# Side-chain choices for a minibinder against a RecB family exonuclease

An arginine projects from a strand of the target, a RecB family exonuclease from Actinomycetes, placing a positive charge beside a stretch of small side chains. The binder modelled against this site is a helical minibinder of 66 residues. All structures and effects on binding described here are computed predictions, not measurements.

Target sequence: MTEQLGLDQMPKPLRAVTPAKVDSFDSCPRKFRFTYIDRPPPPRGAPWAHTGIGSAVHNALKALWDLPVAVRGPDAALKELRGLWPTVGFRDQTQRQRSLEVVSGWLSSYVETMDLTDQPRGIERTVGAPYGDLSISGRVDRVDEISGPDGPELVVIDYKTGRAVPTEDDARSSMQLALYAVAARRTFRTPCRRVELHHIPSGVIAAAEYTDETLHRQLRRVAYTADDIDTAKQRLAAGVPADEAYPARPGPACGHCDFRASCPEGKAAAPARDPWFAVPEGDPR

Starting binder: NEELKKEAEAEYQKHYESGENEEIFDVAFLMAAVFERYENGEGVTEEDMEKELKELLAKLKALKAQ

In silico complex, binder last:
């Protein structure tokens, strides 16, 4: 009776993608399976201190923008950072405190460069849009509004707290920023061509401007990843063994994979990293 | 909040199929996106999810009252 009028002609659900899903599958299909497919998921390893540090910085900046304008400033940001500082994943309490001092210096310098009276259009906001048969969504750190040649335009901003300093090529080629730009245009009903990576440790801002052609190319690549995910799901459902449908992609990153304990290829590919391996603590004297 | 997710998905699908009232569709779409991120553990706490959903639900109710 699927031939009843309307029933077999209903649109198919859109294929849900986020920057996290695309990145996870592109980096390792097995990690993707552990994260998004297996229920219950395998146990994760111990929390990574650098992940908690990144979250604390993002949330301190979010809290700063929630304050009344008159009290915004570096000291207010540092107060928020101290209250949000992680308690796990560090080697010891000395490292935890030293890293807070290092990151406080970064955040203070970054906030000193900001126009704290110019309220962002969005802060830690969910954005989303349909694009073809895709359902695109993500959470954007900050969206600013600027005056463009044809009226207001958005700037998508992503904070980076890792060691690597982003380049203009990193911003230009970022699938994550492309997804955010497409989704933000729809969510805020405002054009978005400019994207920025703000490197909190160095103060470097790596920027790019997207054309519609550039965005279409990036979204086509996302669609290819979505196709590969669908193929993996279909193979699993057809009885292909899970490790074959979602193959591992071993490499140095396996040393800090959350699922290393459940992945023989990961254990073989790299020695385990300590949870504090990426903690910024500055140069000791 | 599985009930809220199903309601958001139903609103999204209804307005996607009809093409009617793009603003209502967009709000429902965002509600479903918030649930998806929470379910996938993509940095969304239950508290963050609830705050965002309350705002979106209020907007949805305002749009439907027009």
């Amino acid at each position: 009776m699927t031939e009843q009028l309307g029933l077999d002609q209903m649109p198919k659900p859109l294929r849900a993608v986020t920057p996290a899903k695309v990145d996870s599958f592109d980096s390792c299909p097995r990690k993707f399976r552990f994260t998004y497919i297996d229920r219950p998921p395998p146990p994760r390893g111990a929390p990574w201190a650098h992940t908690g540090i990144g979250s604390a910085v993002h949330n301190a900046l979010k809290a700063l923008w929630d304050l009344p304008v008159a009290v915004r400033g570096p000291d207010a940001a540092l107060k928020e950072l101290r209250g949000l500082w992680p308690t796990v994943g560090f080697r010891d309490q000395t490292q935890r405190q030293r890293s807070l001092e290092v990151v406080s210096g970064w955040l203070s310098s970054y906030v000193e460069t900001m126009d704290l009276t110019d309220q962002p259009r969005g802060i830690e906001r969910t954005v989303g849009a349909p694009y073809g048969d895709l359902s695109i969504s993500g959470r954007v750190d900050r969206v600013d509004e600027i005056s463009g040649p044809d009226g207001p335009e958005l700037v998508v901003i992503d904070y980076k707290t890792g060691r690597a300093v982003p380049t203009e090529d990193d911003a230009r080629s970022s699938m994550q920023l492309a997804l955010y730009a497409v989704a933000a245009r729809r969510t805020f009903r405002t054009p978005c061509r400019r994207v920025e990576l703000h490197h909190i440790p160095s103060g470097v801002i790596a920027a790019a401007e997207y054309t519609d052609e550039t965005l279409h190319r990036q979204l086509r690549r996302v669609a290819y990843t979505a196709d590969d995910i669908d193929t993996a799901k279909q193979r699993l459902a057809a009885g292909v063994p899970a490790d074959e449908a979602y193959p591992a992609r071993p490499g140095p990153a396996c040393g800090h994979c959350d699922f290393r304990a459940s992945c023989p290829e990961g254990k073989a590919a790299a020695p385990a990293r300590d949870p504090w391996f990426a903690v910024p603590e500055g140069d000791p004297r | 909040n599985e009930e809220l997710k199903k309601e958001a998905e139903a609103e999204y699908q209804k307005h996607y199929e009809s093409g009617e009232n793009e603003e209502i569709f967009d709000v429902a779409f965002l509600m479903a996106a918030v649930f998806e991120r929470y379910e996938n553990g993509e940095g969304v706490t239950e508290e963050d999810m609830e705050k965002e959903l309350k705002e979106l639900l209020a907007k949805l109710k305002a749009l439907k009252a027009q």

Each variant is made from the best design so far and compared with it. Substitutions always refer to the binder.

## D26Y and L30Y

Q: What happens when D26Y and L30Y put two tyrosines on helix 2?

A: A large loss is predicted. Originally, D26 forms salt bridges with target R186 and R189, while L30 rests against target T126, V127 and T187. The variant cannot be placed reliably, so lost charge and added bulk are only possible explanations.

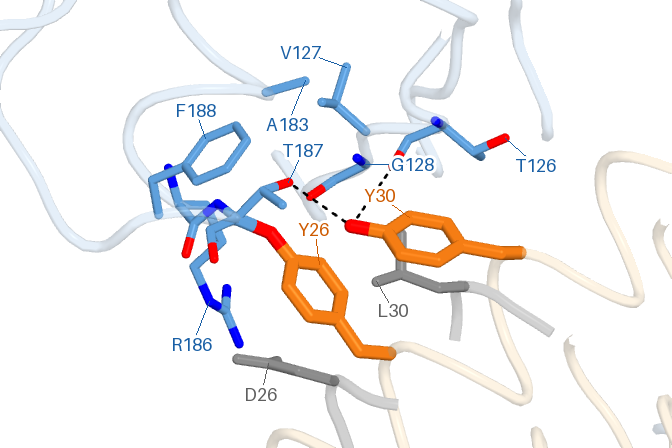
D26Y and L30Y near target T126, V127, R186 and T187, with old side chains gray, new ones orange and target residues blue. In every panel, a dashed line is a polar contact in that particular model; the description keeps to bonds found in a majority of the models.

## E17L and N40M

Q: How do the hydrophobic substitutions E17L, in helix 1, and N40M, in helix 2, fare?

A: They are predicted to be tolerated, without benefit, and are not kept. Position 17 still touches target P11, and position 40 still touches target Y36. New contacts elsewhere, including a salt bridge from binder D48 to target R139, bring no net advantage.

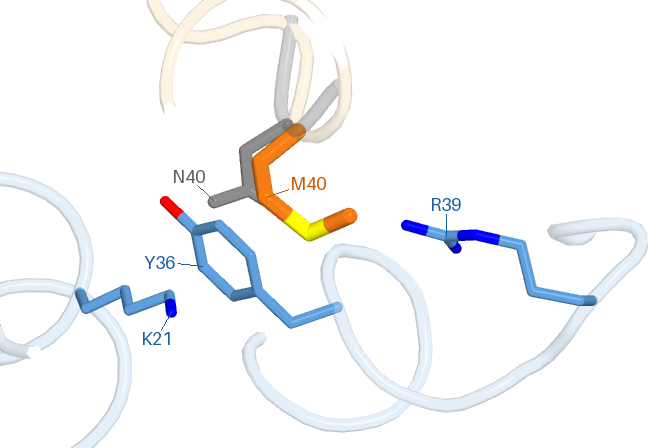
N40M beside target K21, Y36 and R39.

## L30Y

Q: What does L30Y do alone?

A: It is predicted to be severely damaging, leaving no dependable binding arrangement. The space leucine occupies against target T126, V127 and T187 probably cannot take a tyrosine ring. This substitution could thus account for the earlier double-tyrosine result by itself.

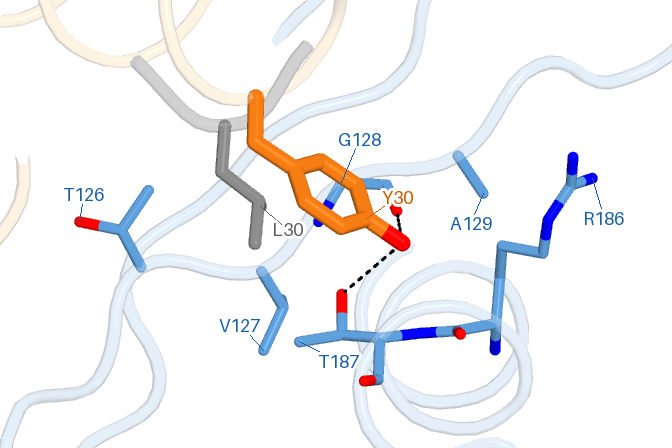
L30Y among target T126, V127, G128 and T187.

## F25V and A33I

Q: On helix 2, F25V shrinks one side chain and A33I enlarges another. What follows?

A: The prediction is essentially unchanged, and neither is retained. V25 gives up phenylalanine's contact with target P130, while I33 reaches target G128 and S137, where alanine made little contact. These effects may cancel, although the binder also shifts, which complicates the comparison.

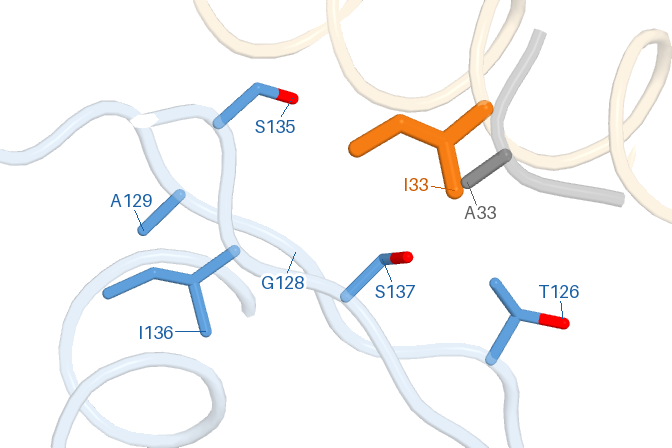
A33I near target T126, G128 and S137.

## E17N

Q: Does removing a charge from helix 1 with E17N matter?

A: The substitution is predicted to be neutral, so the starting design stays. Asparagine lies against target P11 as glutamate and leucine do, suggesting that this contact needs no particular charge.

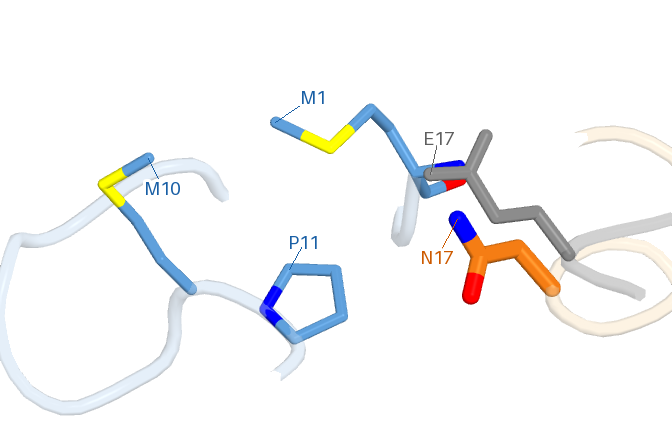
E17N with target M1, M10 and P11.

## E22W and E36Y

Q: What comes of exchanging two helix 2 glutamates for aromatics, E22W and E36Y?

A: Neither gain nor loss is predicted, and the pair is set aside. W22 loses a salt bridge to target R186 and only grazes the surface. Binder Y36 replaces a salt bridge to target K21 with a hydrogen bond and adds packing against target A16 and T18. One change may offset the other.

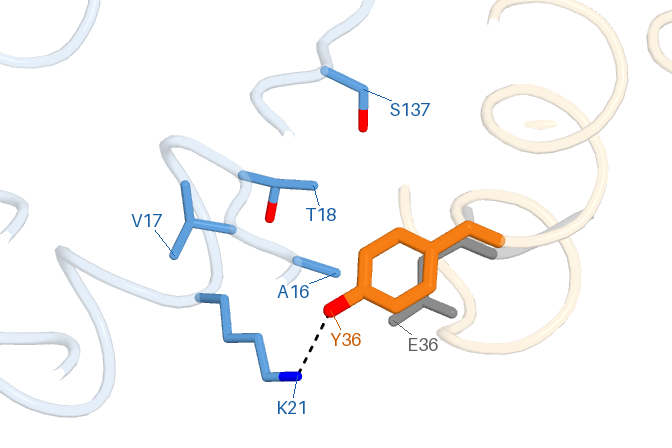
E36Y near target A16, T18 and K21.

## Y16L and R37L

Q: How does the design respond to Y16L in helix 1 with R37L in helix 2?

A: The predicted gain is large, making this the best design so far. Binder R37 sat close to target R139, the strand arginine, pairing two positive charges. L37 instead lies against target G138, while binder V44 and D48 now engage R139, the latter through a salt bridge. L16 loses tyrosine's contacts with target P11 and L14, so relief of repulsion is the likelier cause, though neither substitution is tested alone.

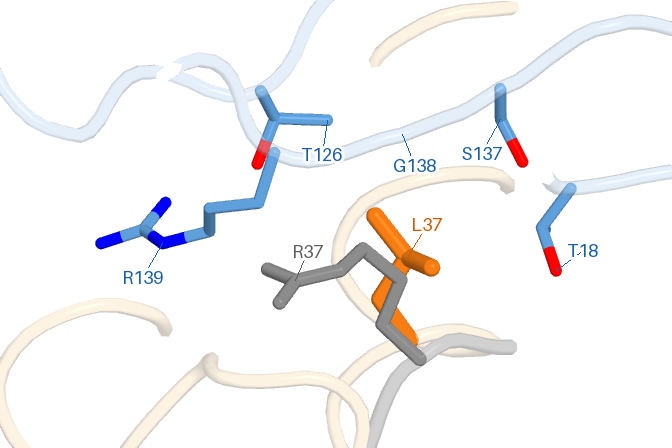
R37L beside target S137, G138 and R139.

## E42K, D48S and E52L

Q: What if three acidic residues are replaced, through E42K in a loop and D48S and E52L in helix 3?

A: A large predicted loss follows, and the binder's placement becomes uncertain. Beforehand, E42 hydrogen-bonds to target T18 and Y36, D48 pairs with target K62 and R139, and E52 engages target T126 and R139. This basic region probably favors acidic partners, but their separate contributions are unresolved.

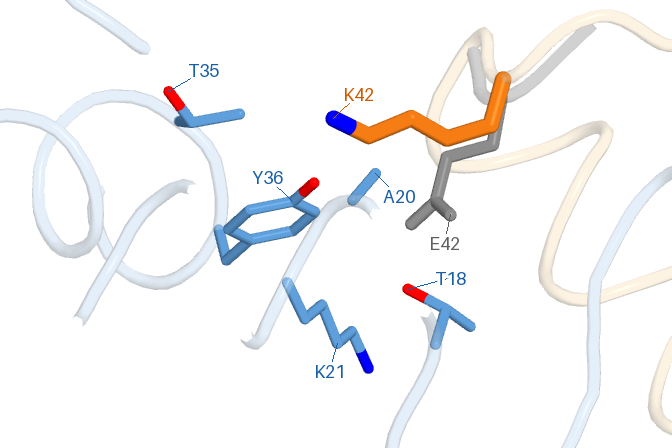
E42K, laid onto the earlier design's pose, near target T18, K21 and Y36.

## E36Y

Q: What does E36Y do as a single substitution, with L16 and L37 in place?

A: It is predicted to be advantageous and is carried forward. The ring covers target A16 and T18 while a hydrogen bond replaces the salt bridge to target K21. Binder N40 also gains a hydrogen bond to K21. Tyrosine seems to add packing while still giving the lysine a polar partner. Its earlier neutral result may reflect the accompanying E22W or the different background.

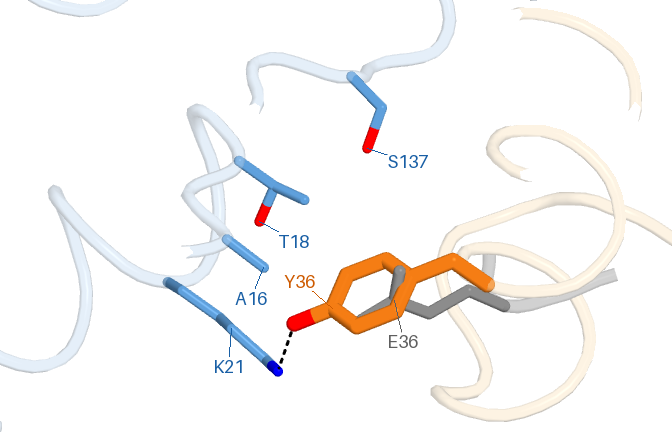
E36Y with target A16, T18, K21 and S137.

## E17K, V34S and L37K

Q: How do E17K in helix 1 and V34S and L37K in helix 2 affect the design?

A: Together they are predicted to be highly damaging, and no trustworthy complex emerges. V34 had rested on target T126, and L37 on target T126, S137, G138 and R139. Lysine at 37 plausibly restores repulsion with R139, and serine offers less nonpolar surface, but no single substitution can be blamed.

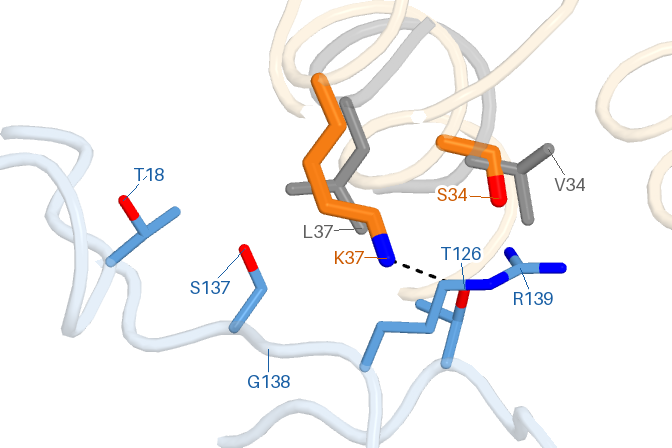
L37K and V34S near target T126, S137, G138 and R139.

## D26I, Y36R and L37F

Q: What is the effect of D26I, Y36R and L37F, all along helix 2?

A: The result is a heavy predicted loss, with no reliable structure to inspect. Isoleucine cannot keep D26's salt bridges to target R186 and R189, arginine would bring positive charge toward target K21, and phenylalanine may crowd the strand at target G138. Any of these could contribute.

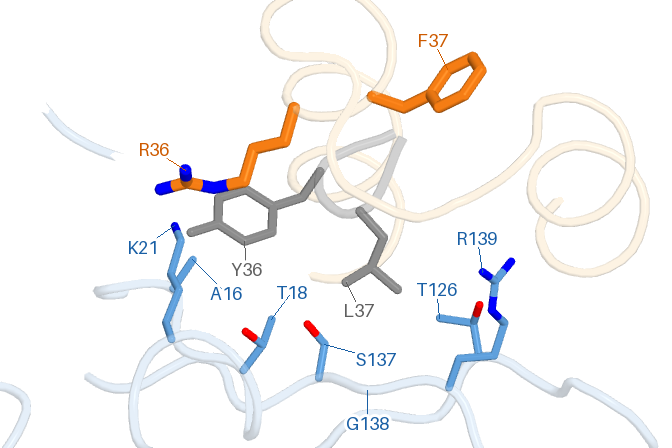
Y36R and L37F near target T18, K21, G138 and R139.

## E42V and E52Y

Q: What happens with E42V in the loop and E52Y in helix 3?

A: Predicted binding falls sharply, and the variant finds no convincing placement. Valine cannot reproduce E42's hydrogen bond to target T18, nor tyrosine E52's salt bridge to target R139. Since binder D48 remains, that acid alone appears unable to compensate.

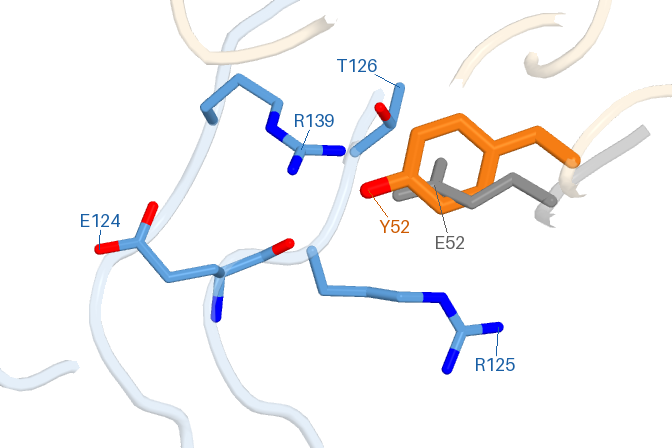
E52Y, laid onto the earlier design's pose, near target E124, T126 and R139.

## Y12V, L16W and E22W

Q: How do Y12V and L16W in helix 1 fare alongside E22W in helix 2?

A: They bring a predicted gain, and all three enter the best design so far. In the preceding design, L16 touches only target P11. W16 spreads over target P11, L14 and P130 and hydrogen-bonds to the backbone of target K12. Position 12 makes little contact before or after, and W22 gives up salt bridges to target R186 and R189. The broad indole at 16 is therefore the probable contributor, although it is not isolated.

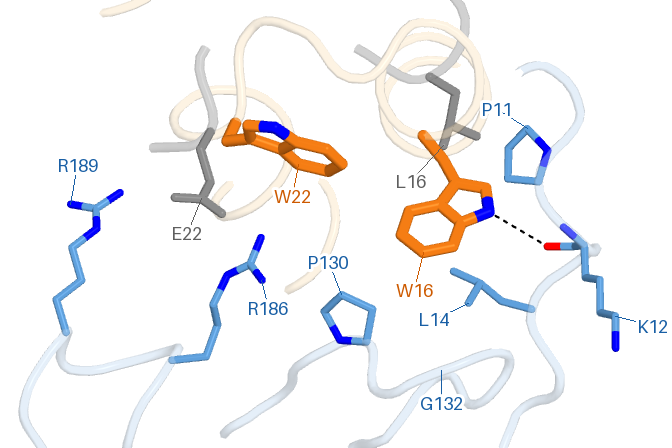
L16W and E22W with target P11, K12, L14, P130, R186 and R189.

## W16F and D26Y

Q: What results from combining W16F in helix 1 with D26Y in helix 2?

A: The pair is predicted to be strongly damaging. F16 retains only the contact with target P11. Y26 hydrogen-bonds to target G128 and T187 but forfeits the salt bridges to target R186 and R189, and binder L30 loses its packing against target V127 and T187. The new hydrogen bonds apparently cannot repay these losses.

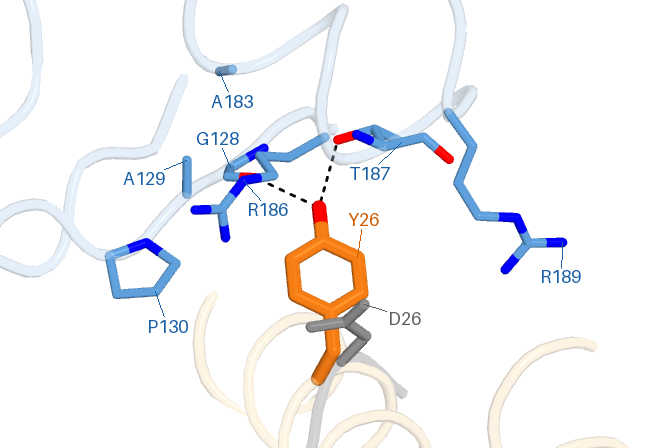
D26Y among target G128, R186, T187 and R189.

## W16Y and L30D

Q: What about W16Y in helix 1 together with L30D in helix 2?

A: The predicted loss is large. Binder Y16 keeps contact with target L14 and P130, loses P11, and hydrogen-bonds to the target backbone at G132 instead of K12. D30 gains a salt bridge to target R186 but abandons target V127 and T187. Nonpolar packing at 30 may be worth more than another charge pair, though W16Y could share responsibility.

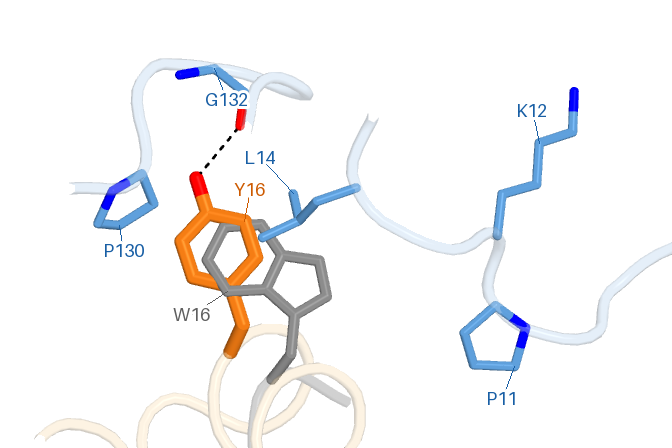
W16Y near target P11, K12, L14, P130 and G132.

## E23W, F25Y and E42Q

Q: How does the design take E23W and F25Y in helix 2, plus E42Q in the loop?

A: They are predicted to be very damaging and are not adopted. W23 gains packing against target R189, Y25 still meets target P130, and Q42 hydrogen-bonds to target T18 and Y36, though it no longer touches target A20. Binder W16 loses its hydrogen bond to target K12. These modest changes do not readily explain so large a loss.

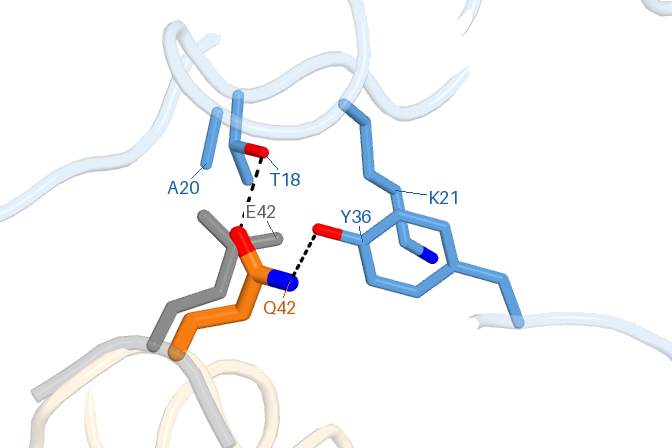
E42Q beside target T18, A20, K21 and Y36.

## What the target wants from a binder

The best design overall carries Y12V, Y16W (by way of leucine), E22W, E36Y and R37L, for a large predicted gain over the start and a confidently modelled interface.

Final binder: NEELKKEAEAEVQKHWESGENWEIFDVAFLMAAVFYLYENGEGVTEEDMEKELKELLAKLKALKAQ

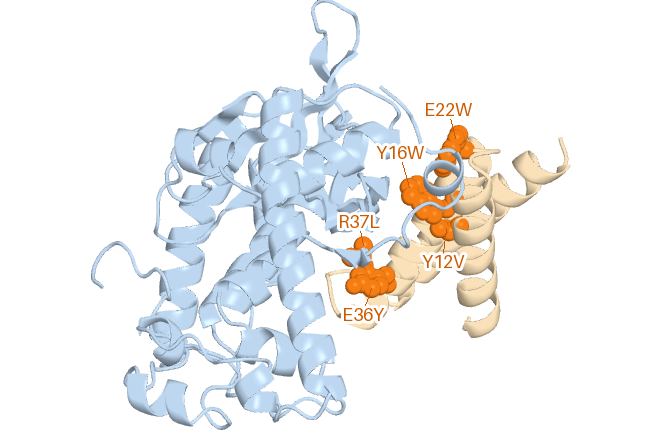
The final complex, with the target pale blue, the binder pale orange and side chains that differ from the start as orange spheres.

The predictions favor a nonpolar face on helix 2, where binder F25, F29, L30, V34 and L37 cover the target's strands. Leucine suits positions 30 and 37. On either side, they favor aromatics that both pack and hydrogen-bond: tryptophan at binder position 16, among target P11, L14 and P130, and tyrosine at binder position 36, beside target T18 and K21.

Around this core, the favored designs keep their acids: D26 for target R186 and R189, D48 and E52 for target R139, and E42 for target T18. That evidence comes from combined substitutions, so each acid's importance is inferred. Binder positions 12, 17 and 22 appear more permissive.

The clearest thing to avoid is tyrosine at binder position 30. Less directly, the predictions also disfavor aspartate there, positive charge at 36 or 37, and removal of the acids that pair with target R139 or sit at binder positions 26 and 42.